Editing a minibinder against CheW

The target was the purine-binding chemotaxis protein CheW from a Calditrichota bacterium.

Target sequence: MQTTNGRNAQEIERFSIFELSGKLFGLDIIYSREVIPLPRFTPLPNSDEIFYGVFNNRGEIFPLVDISPILGLPAKQIQSDDMVILVEKEEGFCVGVLVDKIHSIIYVEQNELKSPRGLVSRTMENFLNGLIINGPNMIHILDIESLFKTKQLLAHY

Starting binder sequence: SREEFEEALRRLLEEFRERLAEEGLGDVLGRIEDDFEEIREAMLELHEEYPDVSDEQFLKLFEFFLNFFAARAAQ

Computed backbone of the complex, before any changes:
């Protein structure tokens, strides 16, 4: 039995692709609970650039957030045709992430992820697991664990 | 019950204040107390508006906002 199986045993990663701020992002589908059109939401006090309010989806209440500023991007302007990804790290509380568009799921080998170092801002780099580069297209693969641990997007609820 | 939920919100907020003080963020707390009270009142209104949502979910939501406001103020 050989212990060199790591190269030949590389896992296939599955990413849901979305657009935000003119960029392509990938989210590991294990964190994506549901994708819905922008729902009606209740604005809350002192919610502005990152947090818009809350919404009830079939008896569960979720915060509606814009991760753009966390990534070093301009705060998103809400559009009526926006989409929301319900992102859940573990069983428990979900966060509704506001995005511009949803695209297809892609399948890649883990060794196809490129380092973002030197290719994106340091702020963005802190929240990426890698890049998928396909010609002119650059897909920013989110590190959901790091995103949920940021002081700007609660890691401990 | 409404009263049990109000008490649960109060206890969670007090525990959060103690955590901030222990982490040396007591001055941050002084800057955002009004925000905390506003969001607590919003939780009570949402609790009435959405009777199909559990108290546990509202408490998790409340803690999310407490952490969000504290993190923003500490920057």
């Amino acid at each position: 039995m050989q212990t060199t199986n790591g190269r030949n045993a590389q896992e296939i990663e599955r990413f849901s692709i979305f657009e935000l701020s003119g960029k392509l992002f990938g989210l590991d589908i294990i964190y994506s609970r549901e994708v819905i059109p922008l729902p009606r939401f209740t604005p809350l006090p002192n919610s502005d650039e990152i947090f818009y309010g809350v919404f009830n989806n079939r008896g569960e209440i979720f915060p509606l957030v814009d991760i753009s500023p966390i990534l070093g991007l301009p705060a998103k302007q809400i559009q009526s045709d926006d989409m929301v990804i319900l992102v859940e790290k573990e069983e428990g509380f979900c966060v509704g992430v506001l995005v511009d568009k949803i695209h297809s799921i892609i399948y890649v080998e883990q060794n196809e992820l490129k380092s973002p170092r030197g290719l994106v801002s340091r702020t963005m780099e802190n929240f990426l697991n890698g890049l998928i580069i396909n010609g002119p297209n650059m897909i920013h693969i989110l590190d959901i664990e790091s995103l949920f641990k940021t002081k700007q997007l609660l890691a401990h609820y | 019950s409404r009263e049990e939920f109000e008490e649960a919100l109060r206890r969670l907020l007090e525990e959060f204040r103690e955590r901030l003080a222990e982490e040396g963020l007591g001055d941050v707390l002084g800057r955002i107390e009004d925000d905390f009270e506003e969001i607590r009142e919003a939780m009570l209104e949402l609790h009435e508006e959405y009777p199909d949502v559990s108290d546990e979910q509202f408490l998790k939501l409340f803690e999310f906002f407490l952490n969000f406001f504290a993190a923003r103020a500490a920057q």

The structures and binding effects described here, however plausible, were computed rather than measured.

The first design made two edits to the starting binder, L46E and N67D. L46, in helix 2, had rested against target T42 and V54, and N67, in helix 3, against target L154. Predicted binding was severely impaired. No reliable bound structure emerged. Burying a charge at position 46 may have been costly, though the edits came together. The starting binder remained the parent sequence, the best so far and the base for further edits.

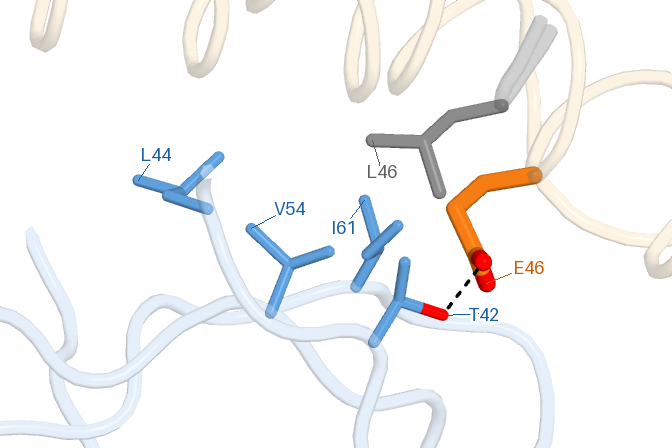
L46E beside target T42, L44, V54 and I61, with the old side chain gray, the new one orange and target residues blue. The close-ups each come from a single predicted structure, whose polar contacts are dashed; a bond that most other predictions lack is treated as absent in the text.

F58Y added a hydroxyl to a helix 3 ring that touched target I61. Predicted affinity was reduced. The tyrosine still met I61, while binder A71 lost target K151. A polar group may have been ill suited to this nonpolar contact.

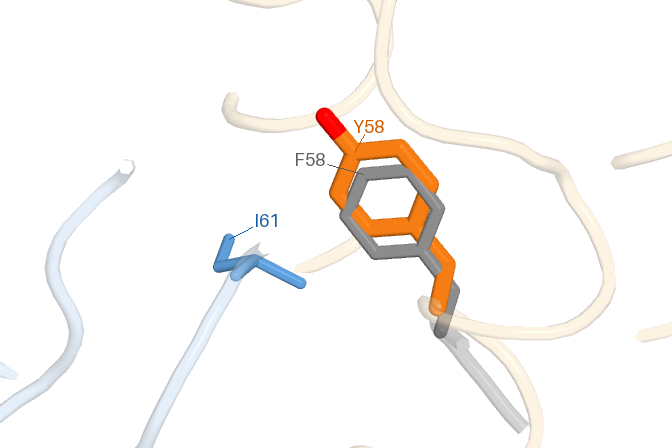
F58Y beside target I61.

D35L and V53N came together. D35, in helix 2, had hydrogen-bonded to target N46, and the loop residue V53 had touched target G59 and I61. This design was predicted to bind about as tightly as the parent sequence. The binder shifted, with L35 meeting target S47 and N53 hydrogen-bonding to target N56 and the G59 backbone. Helix 3 lost some packing on target E60 and I61, so gains and losses perhaps cancelled.

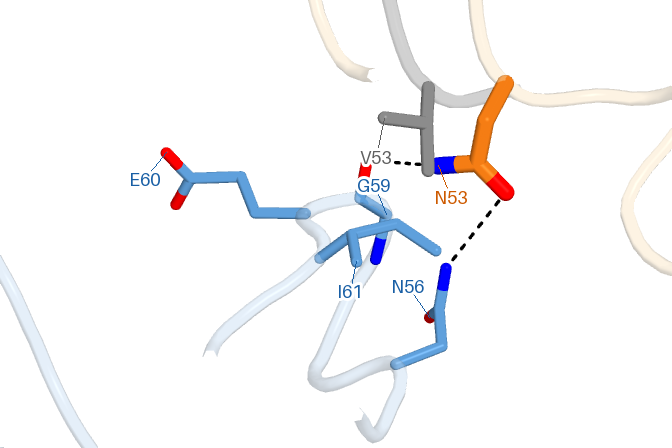
V53N beside target N56, G59, E60 and I61.

K60R replaced a helix 3 lysine that grazed target G92, F93 and Y157. Modelled binding was preserved. The arginine kept the positive charge and hydrogen-bonded to the target G92 backbone, which apparently added little.

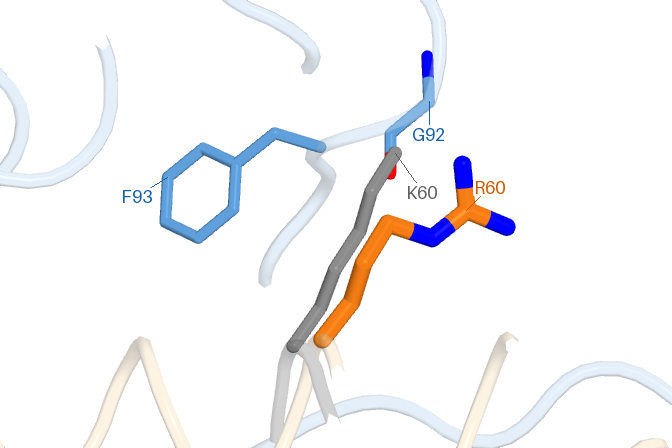
K60R beside target G92 and F93.

A71K and R72Q altered the end of helix 3. A71 had touched target K151, while R72 had bonded to the target N46 backbone and formed a salt bridge with target D48. Computed affinity fell. K71 reached target H156, but Q72 only brushed D48. Losing the salt bridge was a plausible cause, although neither edit was tested alone.

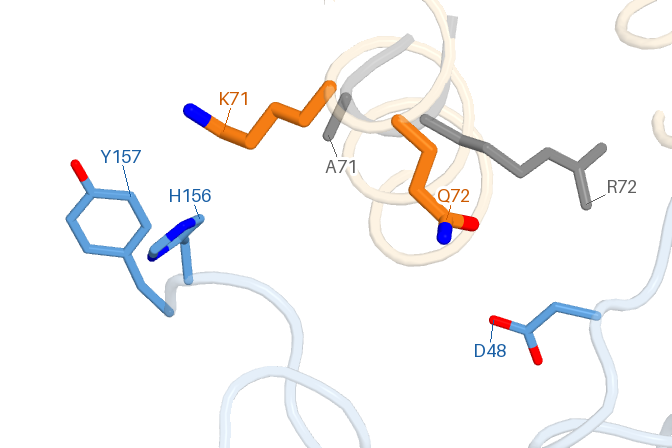
A71K and R72Q near target D48, H156 and Y157, with the old binder overlaid on the new pose.

D35E lengthened the acidic residue that hydrogen-bonded to target N46. The design was expected to bind with much the same tightness. E35 scarcely reached N46, suggesting that this contact was dispensable.

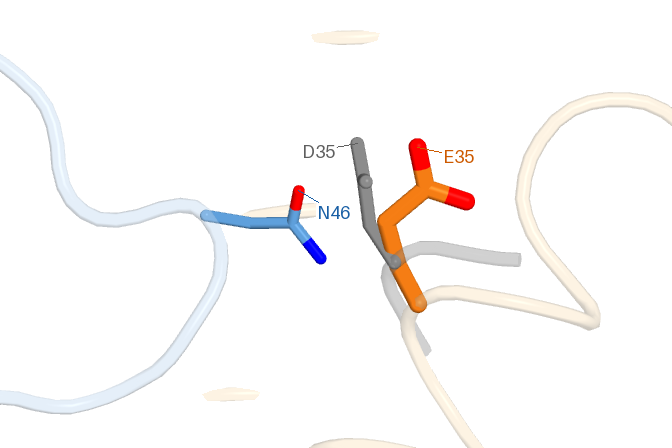
D35E beside target N46.

Y50T was paired with R72Y. In the binder's loop, Y50 had hydrogen-bonded to target T42 and lain against N56 and I61, while R72 had held target N46 and D48. Predicted binding was greatly weakened. The binder shifted, T50 had no lasting contact, and Y72 met target I50 and I70. The pair probably removed two anchors at once.

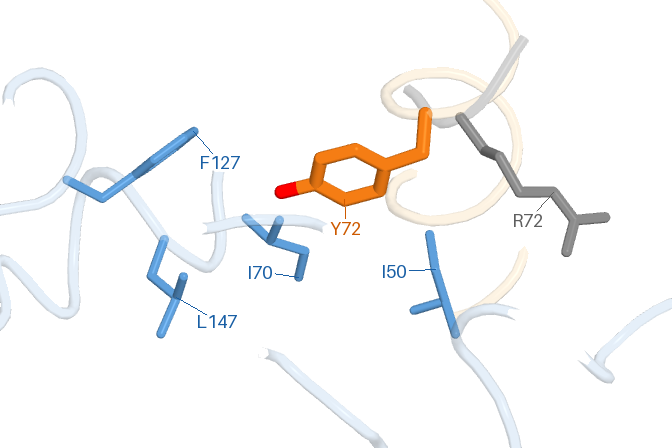
R72Y near target I50, I70, F127 and L147, with the old binder overlaid on the new pose.

F68D, also made on the unaltered starting binder, replaced a helix 3 ring lying against target I50 and F51. Predicted affinity improved, and the edit entered the parent sequence. D68 still touched target F51 and hydrogen-bonded to the backbone of target D48. Elsewhere, binder M43, Q57 and F65 gained contacts with target L44, G59 and S47, respectively. These additions apparently outweighed the repulsion between the two nearby aspartates.

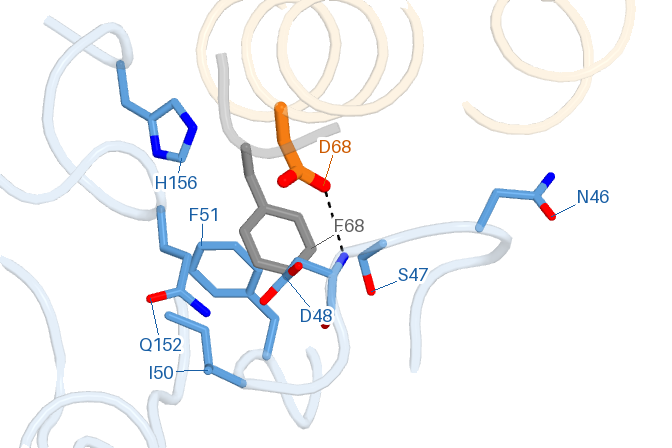
F68D beside target S47, D48, I50 and F51.

F64L shrank a helix 3 residue nestled against target F51, P63 and F93. The design was predicted to bind more loosely than the new parent sequence. Leucine kept F51 and P63 but lost F93, perhaps because it lacked the ring's reach.

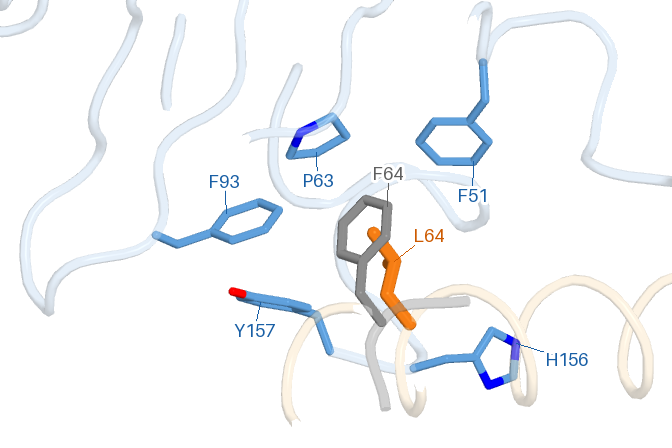
F64L beside target F51, P63 and F93.

A42P changed a helix 2 alanine that lay just within reach of target L44 and P45. Computed binding was impaired. The proline met target P45, but binder E38 lost that contact and binder Q57 lost its bonds to the target backbone at G59 and I61. Proline, lacking an amide hydrogen, probably distorted the helix.

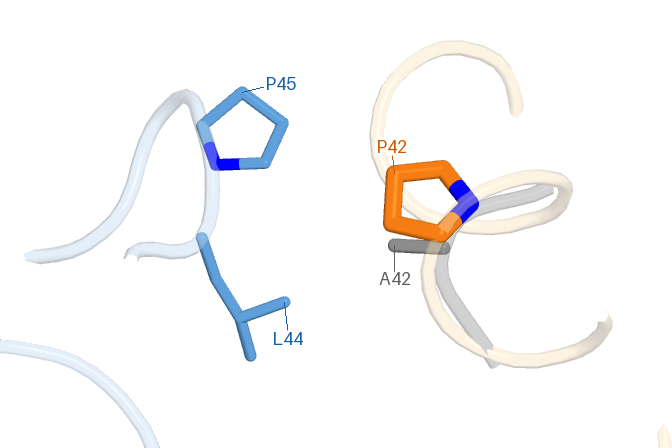
A42P beside target L44 and P45.

A42Q put a longer, polar side chain at the same lightly engaged position. Modelled affinity dropped. Q42 touched target L44, and despite some gains elsewhere, binder D35 and E38 lost contacts with target N46 and P45, respectively. Both replacements suggested that a small, helix-friendly residue fitted best here.

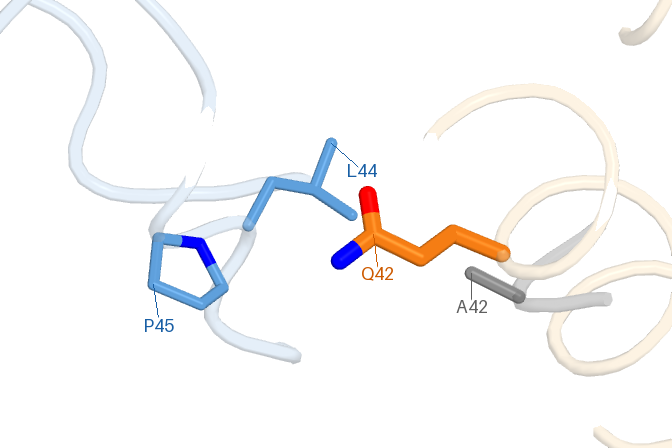
A42Q beside target L44 and P45.

M43F and Y50W enlarged a helix 2 residue touching target L44 and the loop residue that by now touched only target N56. The design was predicted to bind more tightly, and both edits were kept. F43 stayed on L44, while W50 spread across target V54, F55, N56 and I61. Binder I39 also gained target P45, and binder F64 gained target L153. The broad indole plausibly covered the target's strands better, though F43 may have shared the credit.

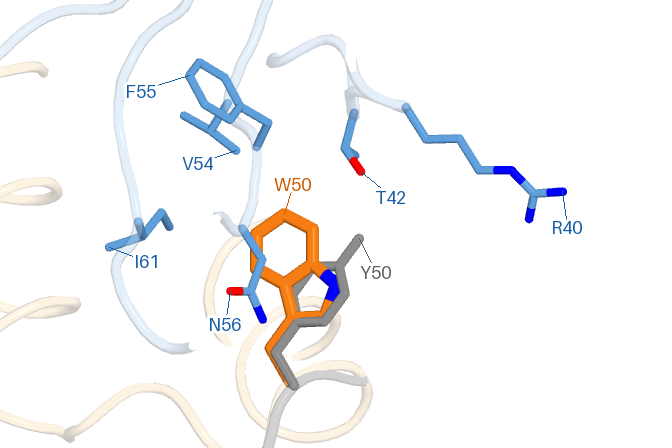
Y50W beside target V54, F55, N56 and I61.

I39R placed a charge in helix 2, where isoleucine lay against target L44 and P45. Predicted binding suffered. R39 hydrogen-bonded to the target backbone at P45 and N46, but binder L46 lost target V54 and binder R72 lost its salt bridge. The new bonds seemingly could not repay the lost packing and charge pairing.

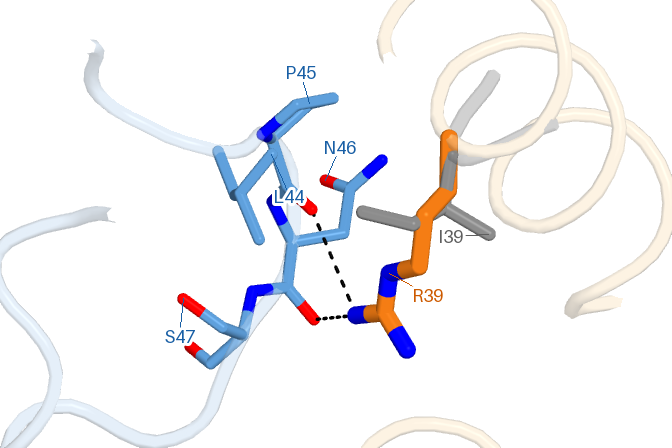
I39R beside target L44, P45, N46 and S47.

N67D was then made alone, at a residue that now only skimmed target H156. Computed affinity was essentially unchanged, and the edit was not kept. D67 made no stable contact. This pointed to L46E as the likelier problem in the first design, although the parent sequence had since changed.

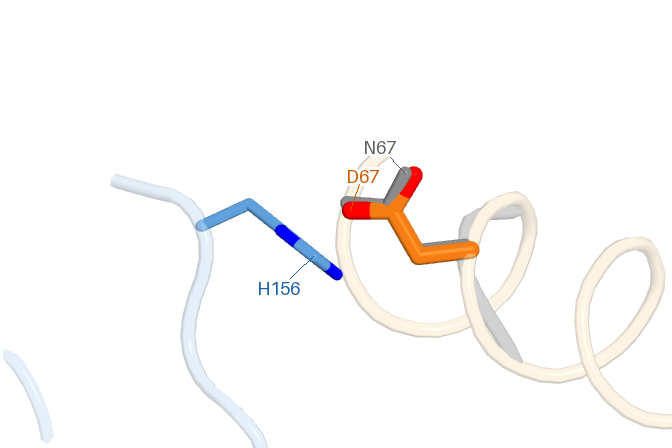
N67D near target H156.

W50L removed the indole spanning target V54, F55, N56 and I61. The design was expected to bind more loosely. L50 reached only N56, and nearby binder D52 lost its contacts with target N56 and G59. A large aromatic residue thus appeared both to cover the strands and to position the binder's loop.

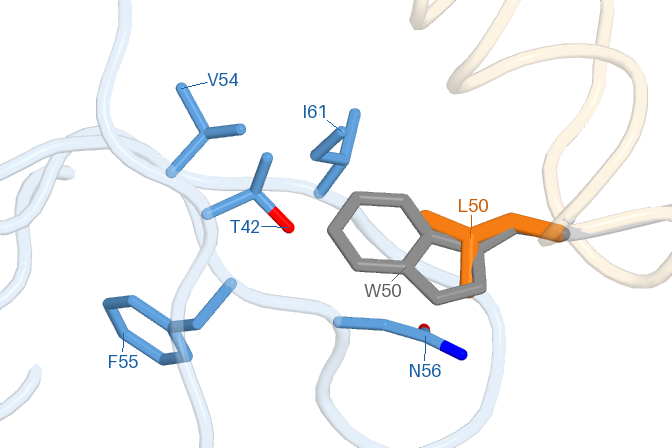
W50L beside target V54, F55, N56 and I61.

F64L was tried again, with F64 now touching target F51, F93 and L153. Modelled binding was about the same, and F64 stayed in the parent sequence. Leucine retained only F51, so the contacts did not explain why an edit that had been costly earlier was tolerated here.

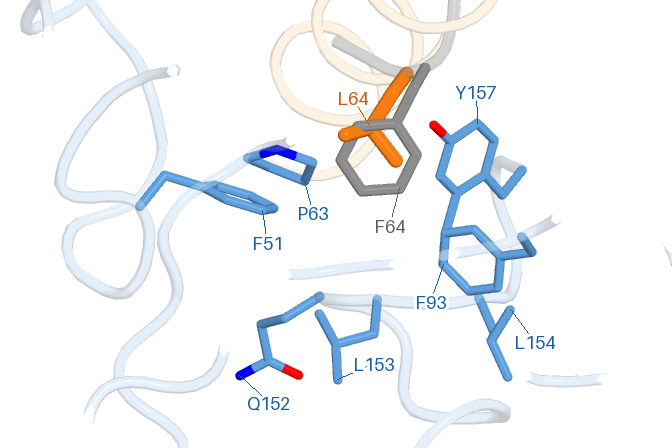
F64L beside target F51, P63, F93 and L153.

F69I exchanged a helix 3 ring resting on target N46 for a smaller, branched side chain. Predicted affinity rose, and the edit was kept. I69 touched the same residue, leaving the gain without a clear explanation in the contacts.

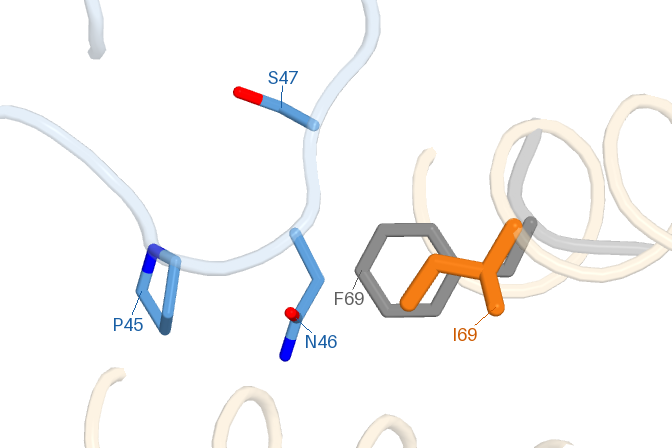
F69I beside target P45, N46 and S47.

The best design overall carried M43F, Y50W, F68D and F69I, and was predicted to bind far better than the start, with a confidently modelled interface.

Final binder sequence: SREEFEEALRRLLEEFRERLAEEGLGDVLGRIEDDFEEIREAFLELHEEWPDVSDEQFLKLFEFFLNDIAARAAQ

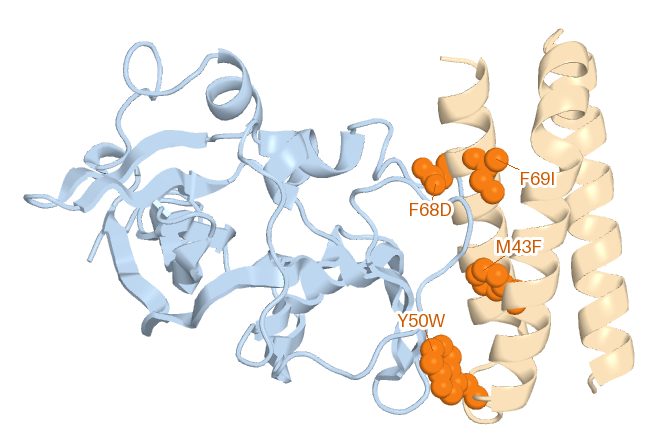
The final complex, with the target pale blue, the binder pale orange and the side chains that differ from the start as orange spheres.

The predictions favored a binder with a nonpolar central face, in which I39 and F43 covered target L44, while L46, V53, F58, L61, F64 and F65 covered target F51 and the strand residues V54, I61 and P63. They favored a large aromatic residue at binder position 50, best as tryptophan alongside F43, as well as alanine at 42 and isoleucine over phenylalanine at 69. At the target loop from N46 to D48, they favored polar partners, with aspartate at 68 to bond to the backbone and probably arginine at 72 for the salt bridge. Binder positions 35, 53, 60 and 67 tolerated the edits tried, while leucine at 64 depended on context. The predictions disfavored arginine at 39, proline or glutamine at 42, smaller side chains at 50, tyrosine at 58 and, most likely, a negative charge at 46.